# Editing a minibinder against a bacteriocin immunity protein

Target, a bacteriocin immunity protein from Companilactobacillus (possibly one domain of it): MKTNQEKVDEMMNQLSTAFSDPEVKKYSELKDLIFKAATELEKNGNVDLVSSRLSKKMTIYYLSHKKEFPRAAVDLFNQISQRRMKYDSTALAAIMLPVVF

Starting binder, 94 residues: SQEEEFEQLKRIFKDERLNLTLKEIKDNAEYFEEKVKNDDLDIDFLIFYLFIVVQLMFILVLQSETGSEEKEKIYIKLDDAAEKILKKIKEKQQ

Structure prediction before any mutation:
Amino acid sequence: MKTNQEKVDEMMNQLSTAFSDPEVKKYSELKDLIFKAATELEKNGNVDLVSSRLSKKMTIYYLSHKKEFPRAAVDLFNQISQRRMKYDSTALAAIMLPVVF
Amino acid sequence: SQEEEFEQLKRIFKDERLNLTLKEIKDNAEYFEEKVKNDDLDIDFLIFYLFIVVQLMFILVLQSETGSEEKEKIYIKLDDAAEKILKKIKEKQQ
Repeated sequence: MKTNQEKVDEMMNQLSTAFSDPEVKKYSELKDLIFKAATELEKNGNVDLVSSRLSKKMTIYYLSHKKEFPRAAVDLFNQISQRRMKYDSTALAAIMLPVVF
Repeated sequence: SQEEEFEQLKRIFKDERLNLTLKEIKDNAEYFEEKVKNDDLDIDFLIFYLFIVVQLMFILVLQSETGSEEKEKIYIKLDDAAEKILKKIKEKQQ
């Protein structure tokens, strides 16, 4: 089982890989989102929270800039969304129990 | 309590201002309805699109105190797109 520091190091590596990607560098807003997530993660060490916040920001960016979302951003999104999905699945279950669609 | 967890989760989802209008969700539902017809999508893009579509469904559910016919129609489009994406993922994993 991974320690919190190992999870932080893993996510920092994923952020660094995406941030350094030549295609990601073309899109300043996308680069900024990744940089700020790395800064936040270094500051608070909360992988689950930073993953949730970054995936939301990347979603909004993607929906507004669909042609400006390179493969490296897709890869980062999928990597962090594994954690967000676990977190959000619990949230979704709690929300949907009282709601009729 | 489940009510405290629910309120905490609502706060977490609103923390970063997911300001999608019903129209924006509808336009994206139509976009993904068309996008899923593309048979050349690799598995990483299919997984990515699935996460986005599920997130849109989640945002739609959280927006309104009451359901509407328009909201229900949009949800059905997103759900149909998600099911089609899942089918394509399963086909590629064979």

The site lay mostly along the target's helices. At its centre, target T59, Y62, F69, V74, F77, S81 and M85 formed a largely nonpolar surface that met F48, F51, I52 and Q55 of binder helix 3. Around it stood the target's basic R53, K56, K66 and R71, while binder F6 and F58 reached a second nonpolar patch around target I95.

All structures and outcomes here were computed predictions, with nothing measured in a laboratory. Each step edited the template, meaning the best design so far, and edits were carried forward only when they improved on it.

## Step 1: D44A

The edit was D44A, and the predicted verdict was destabilizing for binding. In helix 3, binder D44 had formed a salt bridge with target R71 while lying near the like-charged D75. Alanine kept the backbone hydrogen bond to target N78 but gave up the bridge, and binder F45 also lost contact with R71. The attraction probably outweighed the neighbouring repulsion.

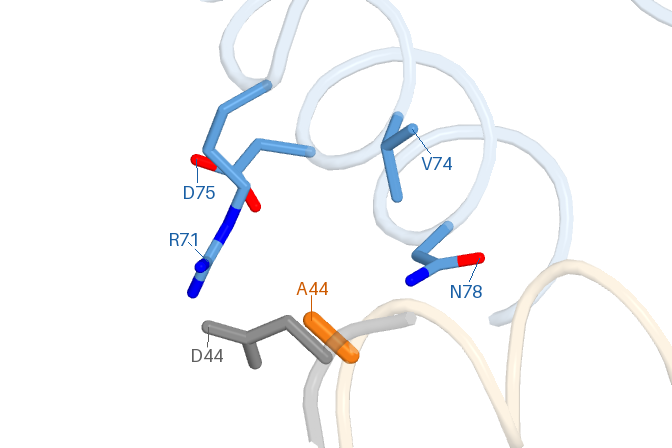
D44A, with the old side chain in gray, the new one in orange, and target R71, V74, D75 and N78 in blue. Dashes in these pictures mark polar contacts in a single prediction; the text goes by what most predictions agree on, which may be fewer bonds.

## Step 2: L9H + I12Y + Y31N + F48M

For the L9H + I12Y + Y31N + F48M variant, predicted affinity fell sharply relative to the template. In helix 1, binder position 9 left target A91 and position 12 lost its backbone hydrogen bond to target K56. In helix 2, N31 only grazed target K66. Binder M48 retained the ring's four packing partners, yet the pose shifted. No single edit could be blamed.

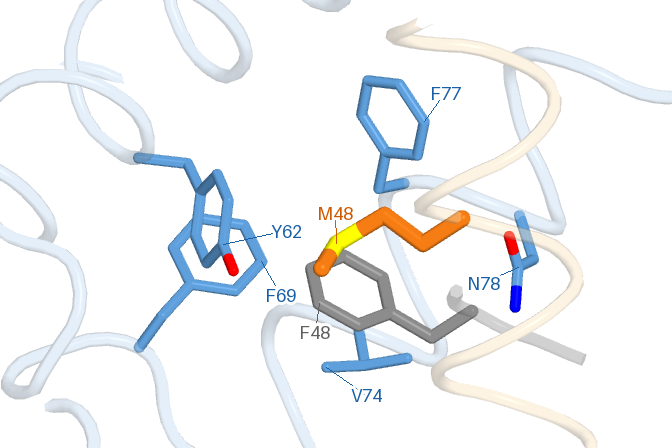
F48M beside target Y62, F69, V74, F77 and N78.

## Step 3: V61M

With V61M installed, the design was predicted to be a far inferior binder. Binder V61, late in helix 3, had only brushed target I95, whereas methionine lay against target Y62 in a different binding arrangement. The longer side chain may not have fitted the original one.

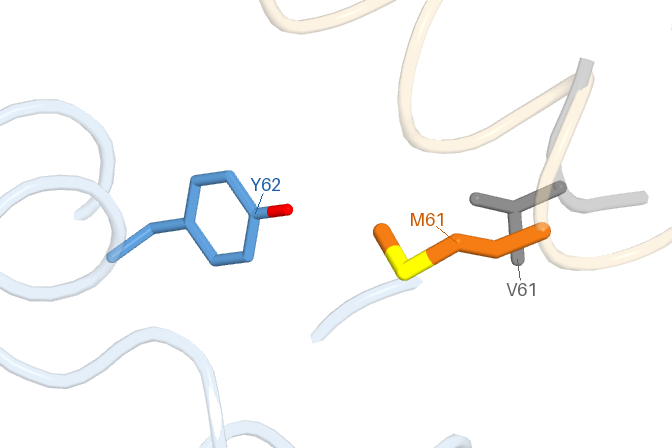
V61M near target Y62, with the old binder laid onto the new pose.

## Step 4: F51Q

The F51Q edit was computed to be strongly destabilizing for binding. Binder F51 had rested against target F77, S81 and M85. The variant could not be placed reliably, so its contacts were unknown, but a polar amide was plausibly a poor substitute for a ring between aromatic and sulfur-containing neighbours.

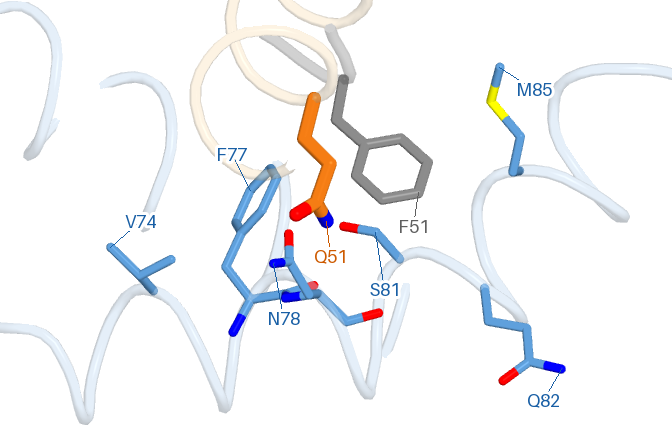
F51Q overlaid on the template pose, near target F77, S81 and M85.

## Step 5: D15Y

For the D15Y variant, modelled affinity fell below that of the template. Neither aspartate nor tyrosine at this binder loop position made a persistent contact with the target. The pose shifted, but the contacts did not explain the loss.

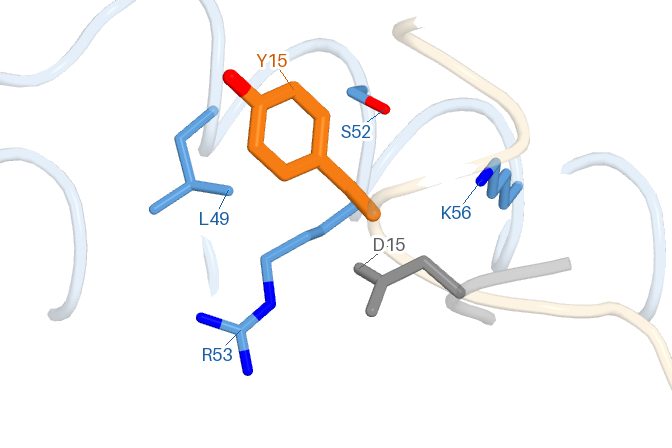
D15Y with target L49, S52, R53 and K56.

## Step 6: Q55P

With Q55P installed, the design was expected to be a much poorer binder. Binder Q55 had both packed against and hydrogen-bonded to target T59, which proline scarcely reached. The pose shifted, and binder F58 lost target L92. Proline lacks both a polar side chain and a backbone NH, so it may have distorted helix 3 as well as removing the bond.

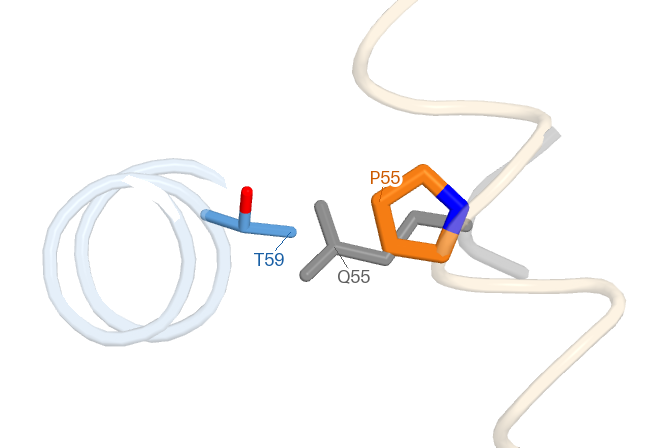
Q55P near target T59, with the old binder laid onto the new pose.

## Step 7: I12Y + Y31F + I52A + Y75F

The edits were I12Y + Y31F + I52A + Y75F, and the predicted verdict was strongly destabilizing. No dependable binding arrangement emerged. Binder I52 had packed among target T59, Y62 and F77, where alanine might have left a cavity. However, binder I12 and Y31 had also engaged target K56 and K66, respectively, so the cause remained open. Binder Y75 had made no lasting contact.

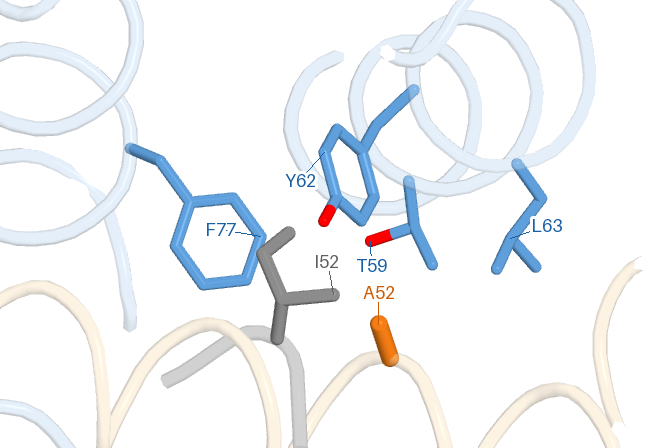
I52A beside target T59, Y62, L63 and F77.

## Step 8: F6Y + L18K + F51R + L62Y

For the F6Y + L18K + F51R + L62Y variant, predicted affinity dropped steeply, and the pose became uncertain. Two edits put positive charge at packing positions: binder L18 had lain against target K56 and I60, and binder F51 against the F77 patch. Repulsion and charge burial were plausible costs, inseparable here from enlarging binder F6 and L62 near target I95.

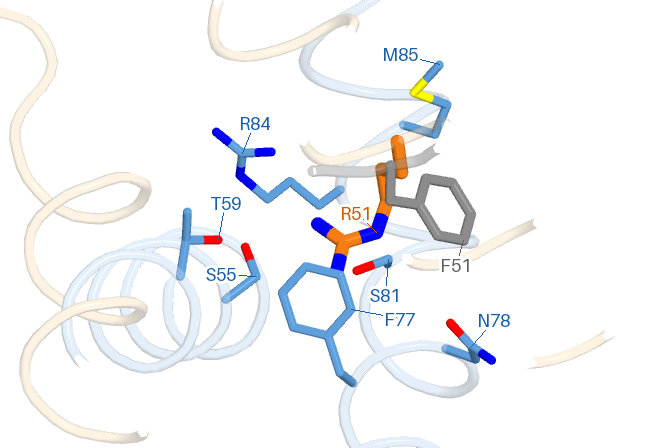
F51R overlaid on the template pose, near target F77, S81, R84 and M85.

## Step 9: D15A + E16F + D44V + I52V

With D15A + E16F + D44V + I52V installed, the design was modelled as a far inferior binder, with no reliable placement. Three acidic binder residues disappeared, including E16 and D44, the salt-bridge partners of target R53 and R71, while the central I52 lost a carbon. A poorer charge match to the basic rim may have contributed.

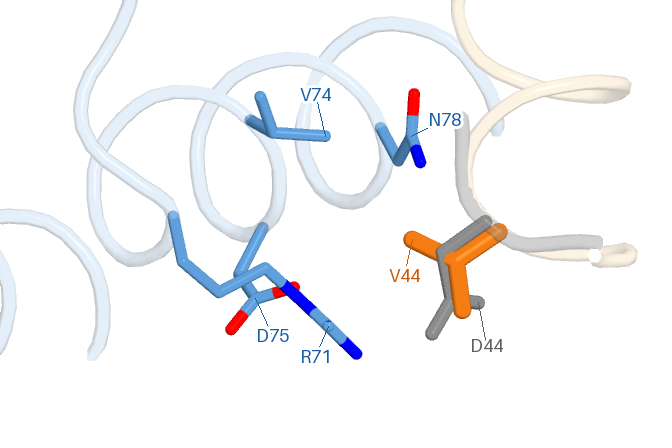
D44V beside target R71, V74, D75 and N78.

## Step 10: F51E

The F51E edit was predicted to destabilize binding severely. The binder adopted a different pose, in which E51 left target F77, S81 and M85, hydrogen-bonded to target S55 and the K56 backbone, and formed a salt bridge with target R84. These new polar contacts apparently could not replace the arrangement that the ring had supported.

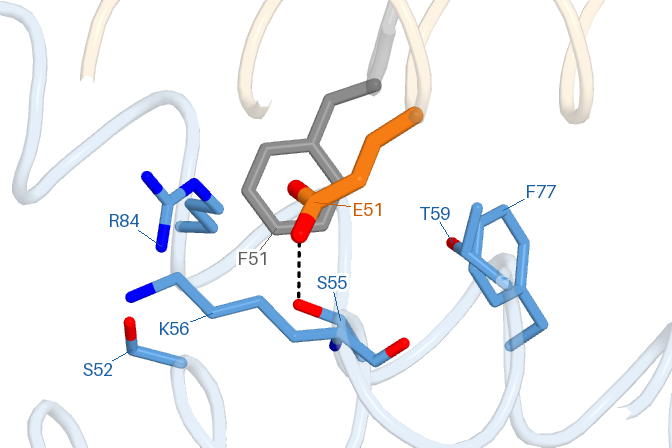
F51E near target S55, K56, T59 and R84, with the old binder laid onto the new pose.

## Step 11: D42Y

For the D42Y variant, computed affinity fell far below the template's. Binder D42, in the loop before helix 3, had formed a salt bridge with target R71. The variant had no trustworthy pose, and either the missing charge or the bulk of tyrosine could have been responsible.

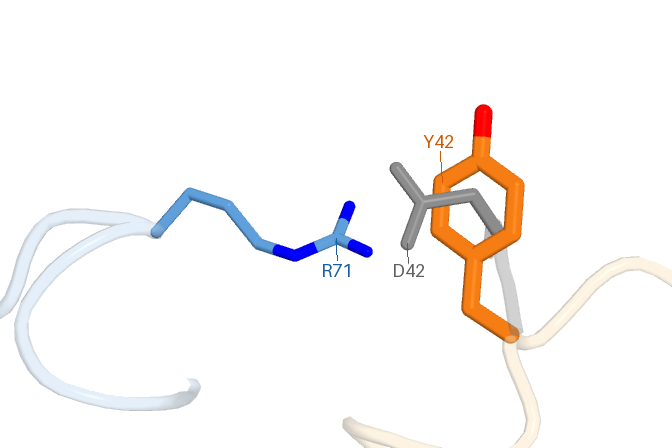
D42Y beside target R71.

## Step 12: F6Y + L9Y + F48Y + I52T

With F6Y + L9Y + F48Y + I52T installed, the design was predicted to be a much weaker binder, and its placement was unresolved. Each edit brought a hydroxyl to a nonpolar contact: binder F6 and L9 had met target I95 and A91, and binder F48 and I52 had shared target Y62 and F77. Burying unpartnered hydroxyls is costly, which may explain the combined loss.

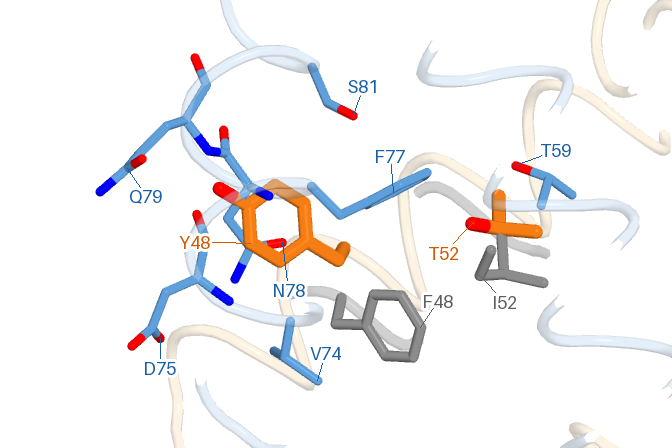
F48Y and I52T overlaid on the template pose, near target T59, V74, F77 and N78.

## Step 13: F13L + E16K + F48L + L62V

The edits were F13L + E16K + F48L + L62V, and the computed verdict was strongly destabilizing. No clear pose remained. E16K reversed the charge facing target R53, while F13L and F48L removed rings from target K56 and the central patch. Binder L62 had only skimmed target I95. Repulsion and reduced packing were both possible causes.

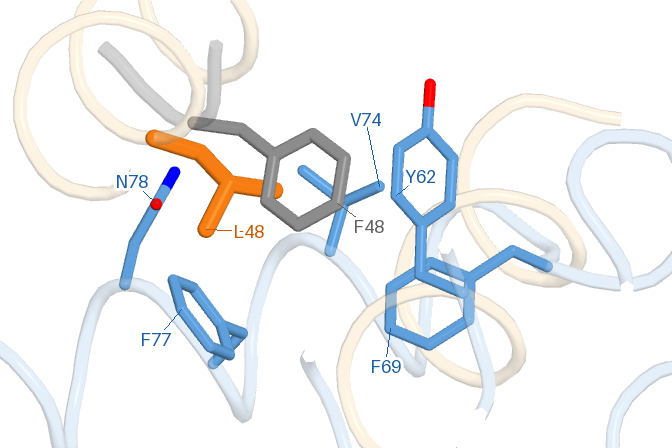
F48L overlaid on the template pose, near target Y62, F69, V74 and F77.

## Step 14: F51I

For the F51I variant, predicted affinity fell sharply. In a different pose, binder I51 kept target F77 but exchanged target S81 and M85 for S55, K56, T59 and R84. Since glutamine, glutamate and isoleucine had each fared badly alone, this position seemed to need the size or flat shape of phenylalanine as well as its hydrophobicity.

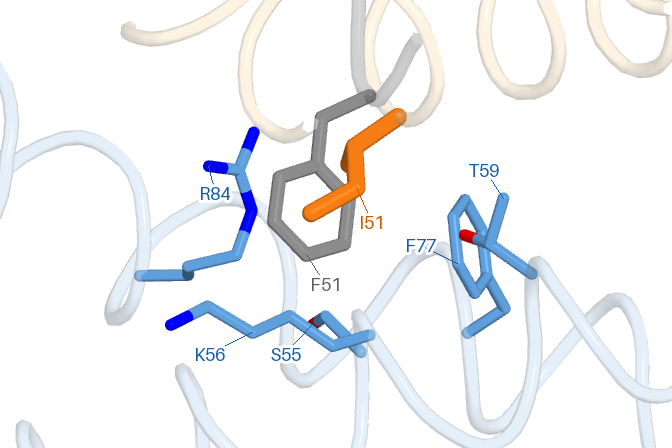
F51I near target S55, K56, T59, F77 and R84, with the old binder laid onto the new pose.

## Step 15: L18I

With L18I installed, the design was predicted to be a superior binder. This loop residue kept target I60, moved its other packing contact from target K56 to K57, and gained a backbone hydrogen bond to K56. Binder F13 also gained a backbone bond to K56, and binder I12 settled against target L49 and S52.

The β-branched side chain may have seated the loop and helix 1 more favorably, outweighing contacts lost at target K66 and R71. L18I was carried forward in the new template.

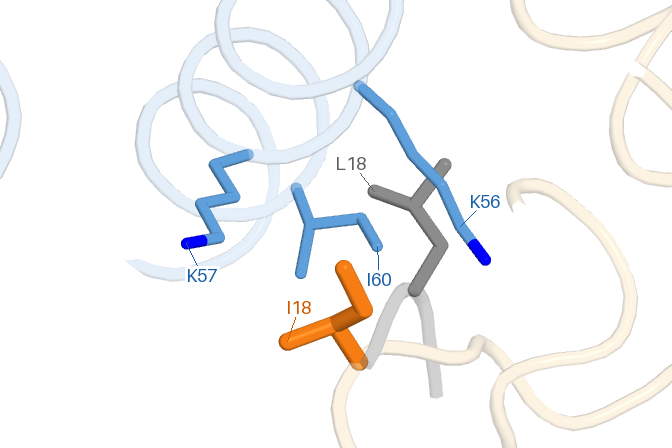
L18I near target K56, K57 and I60, with the old binder laid onto the new pose.

## Step 16: I12A + I47K + Q55N + L86K

The edits were I12A + I47K + Q55N + L86K, and the predicted verdict was stabilizing for binding. In the template, binder Q55 had hydrogen-bonded to target S55 and packed against K56 and T59. The shorter N55 bonded to both target hydroxyl residues, S55 and T59. Binder A12 lay against target S52 and R53, where isoleucine had met L49 and S52. The new lysines made only glancing contacts, binder K47 with target N78 and binder K86 with target D88 and S89.

As the pose shifted, binder E5 gained a salt bridge to the target's own K86 and binder F6 reached target Y87, although contacts with target K67 and a bond from binder N19 to target K56 were lost. A closer fit at positions 12 and 55 was plausible, but no edit was isolated. All four joined L18I in the template.

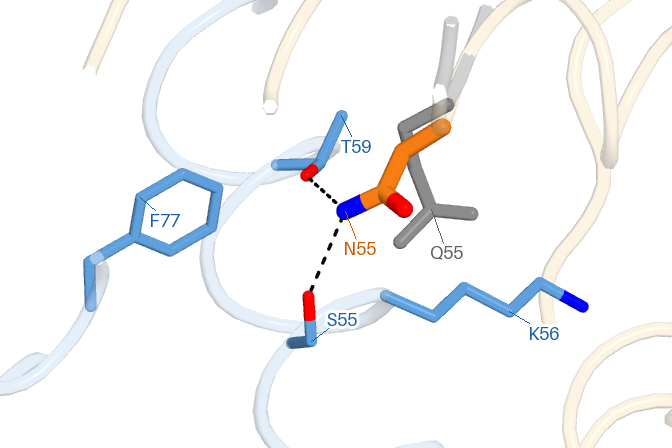
Q55N beside target S55, K56, T59 and F77.

## Step 17: D42Y

For the D42Y variant of the updated template, expected affinity fell steeply. Binder D42 had still been paired with target R71, and tyrosine again left the binder without a dependable pose. Gains elsewhere had apparently not made this aspartate dispensable.

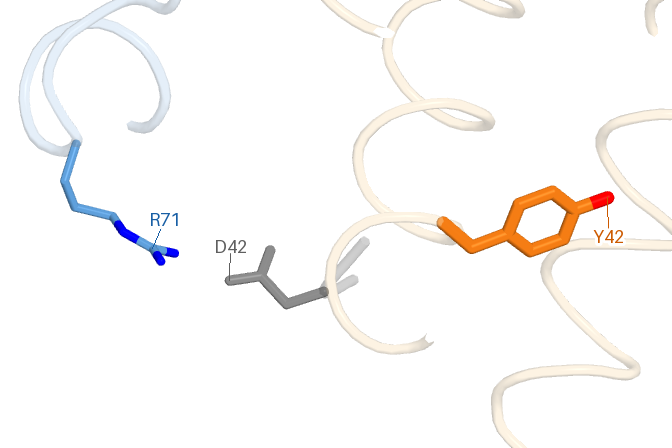
D42Y overlaid on the template pose, near target R71.

## Step 18: I52V

With I52V installed, the design was predicted to be a roughly equivalent binder. Valine retained target F77 but no longer packed against target T59, Y62 or L63. Binder N28 and Y31 moved from target K66 to K67, and binder N19 regained its bond to target K56, perhaps compensating. This tolerance hinted that I52V had not driven the loss in step 9, although that template differed. The edit was not kept.

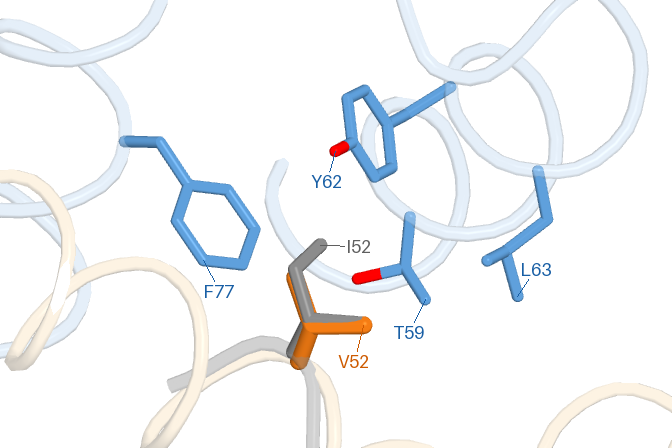
I52V beside target T59, Y62, L63 and F77.

## Step 19: Y31D

The edit was Y31D, and the predicted verdict was about neutral for binding. In helix 2, the tyrosine's packing against target K66 gave way to a salt bridge with the same lysine. Elsewhere, hydrogen bonds formed to target S55 and K56, while packing was lost at target K56, L63 and Y87. The exchanges apparently balanced, and the template stayed unchanged.

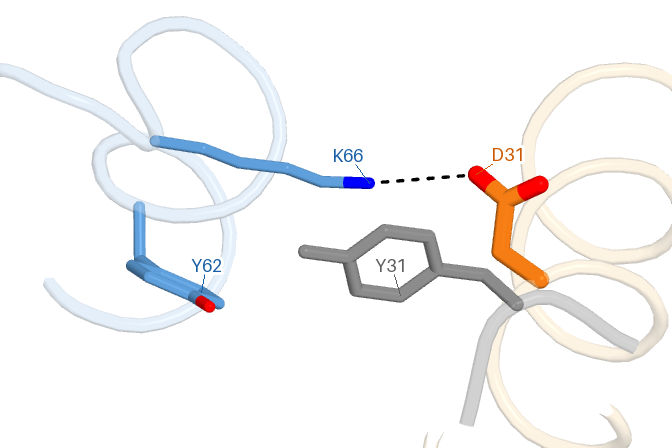
Y31D beside target Y62 and K66.

## The resulting design and what the target wanted

The best design was that of step 16, carrying I12A + L18I + I47K + Q55N + L86K. It was predicted to bind far better than the starting binder, with a confidently modelled interface.

Final binder: SQEEEFEQLKRAFKDERINLTLKEIKDNAEYFEEKVKNDDLDIDFLKFYLFIVVNLMFILVLQSETGSEEKEKIYIKLDDAAEKIKKKIKEKQQ

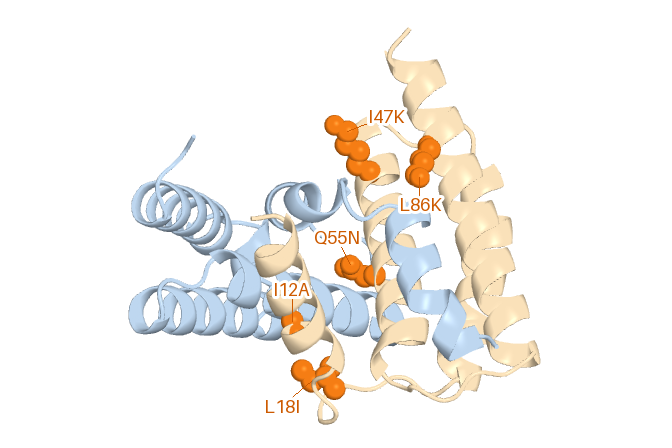
The whole final complex, with the target in pale blue, the binder in pale orange, and side chains that differ from the start as orange spheres.

The predictions favored a nonpolar face on binder helix 3, most clearly phenylalanine at position 51 against target F77, S81 and M85. Binder F48 covered the adjoining aromatic patch, though it was never edited alone, and position 52 accepted isoleucine or valine.

At the rim, they favored aspartates at binder positions 42 and 44 facing target R71, and isoleucine at 18 beside target K56, K57 and I60. Binder position 31 could meet target K66 with either a ring or an acid. A short amide at binder position 55 and a small residue at 12 were favored only as part of a group.

The edits to avoid, on these predictions, were replacing binder F51, removing the acids that faced target R71, putting proline at binder position 55, methionine at 61 or tyrosine at 15, and bringing several hydroxyls or charges into nonpolar contacts at once.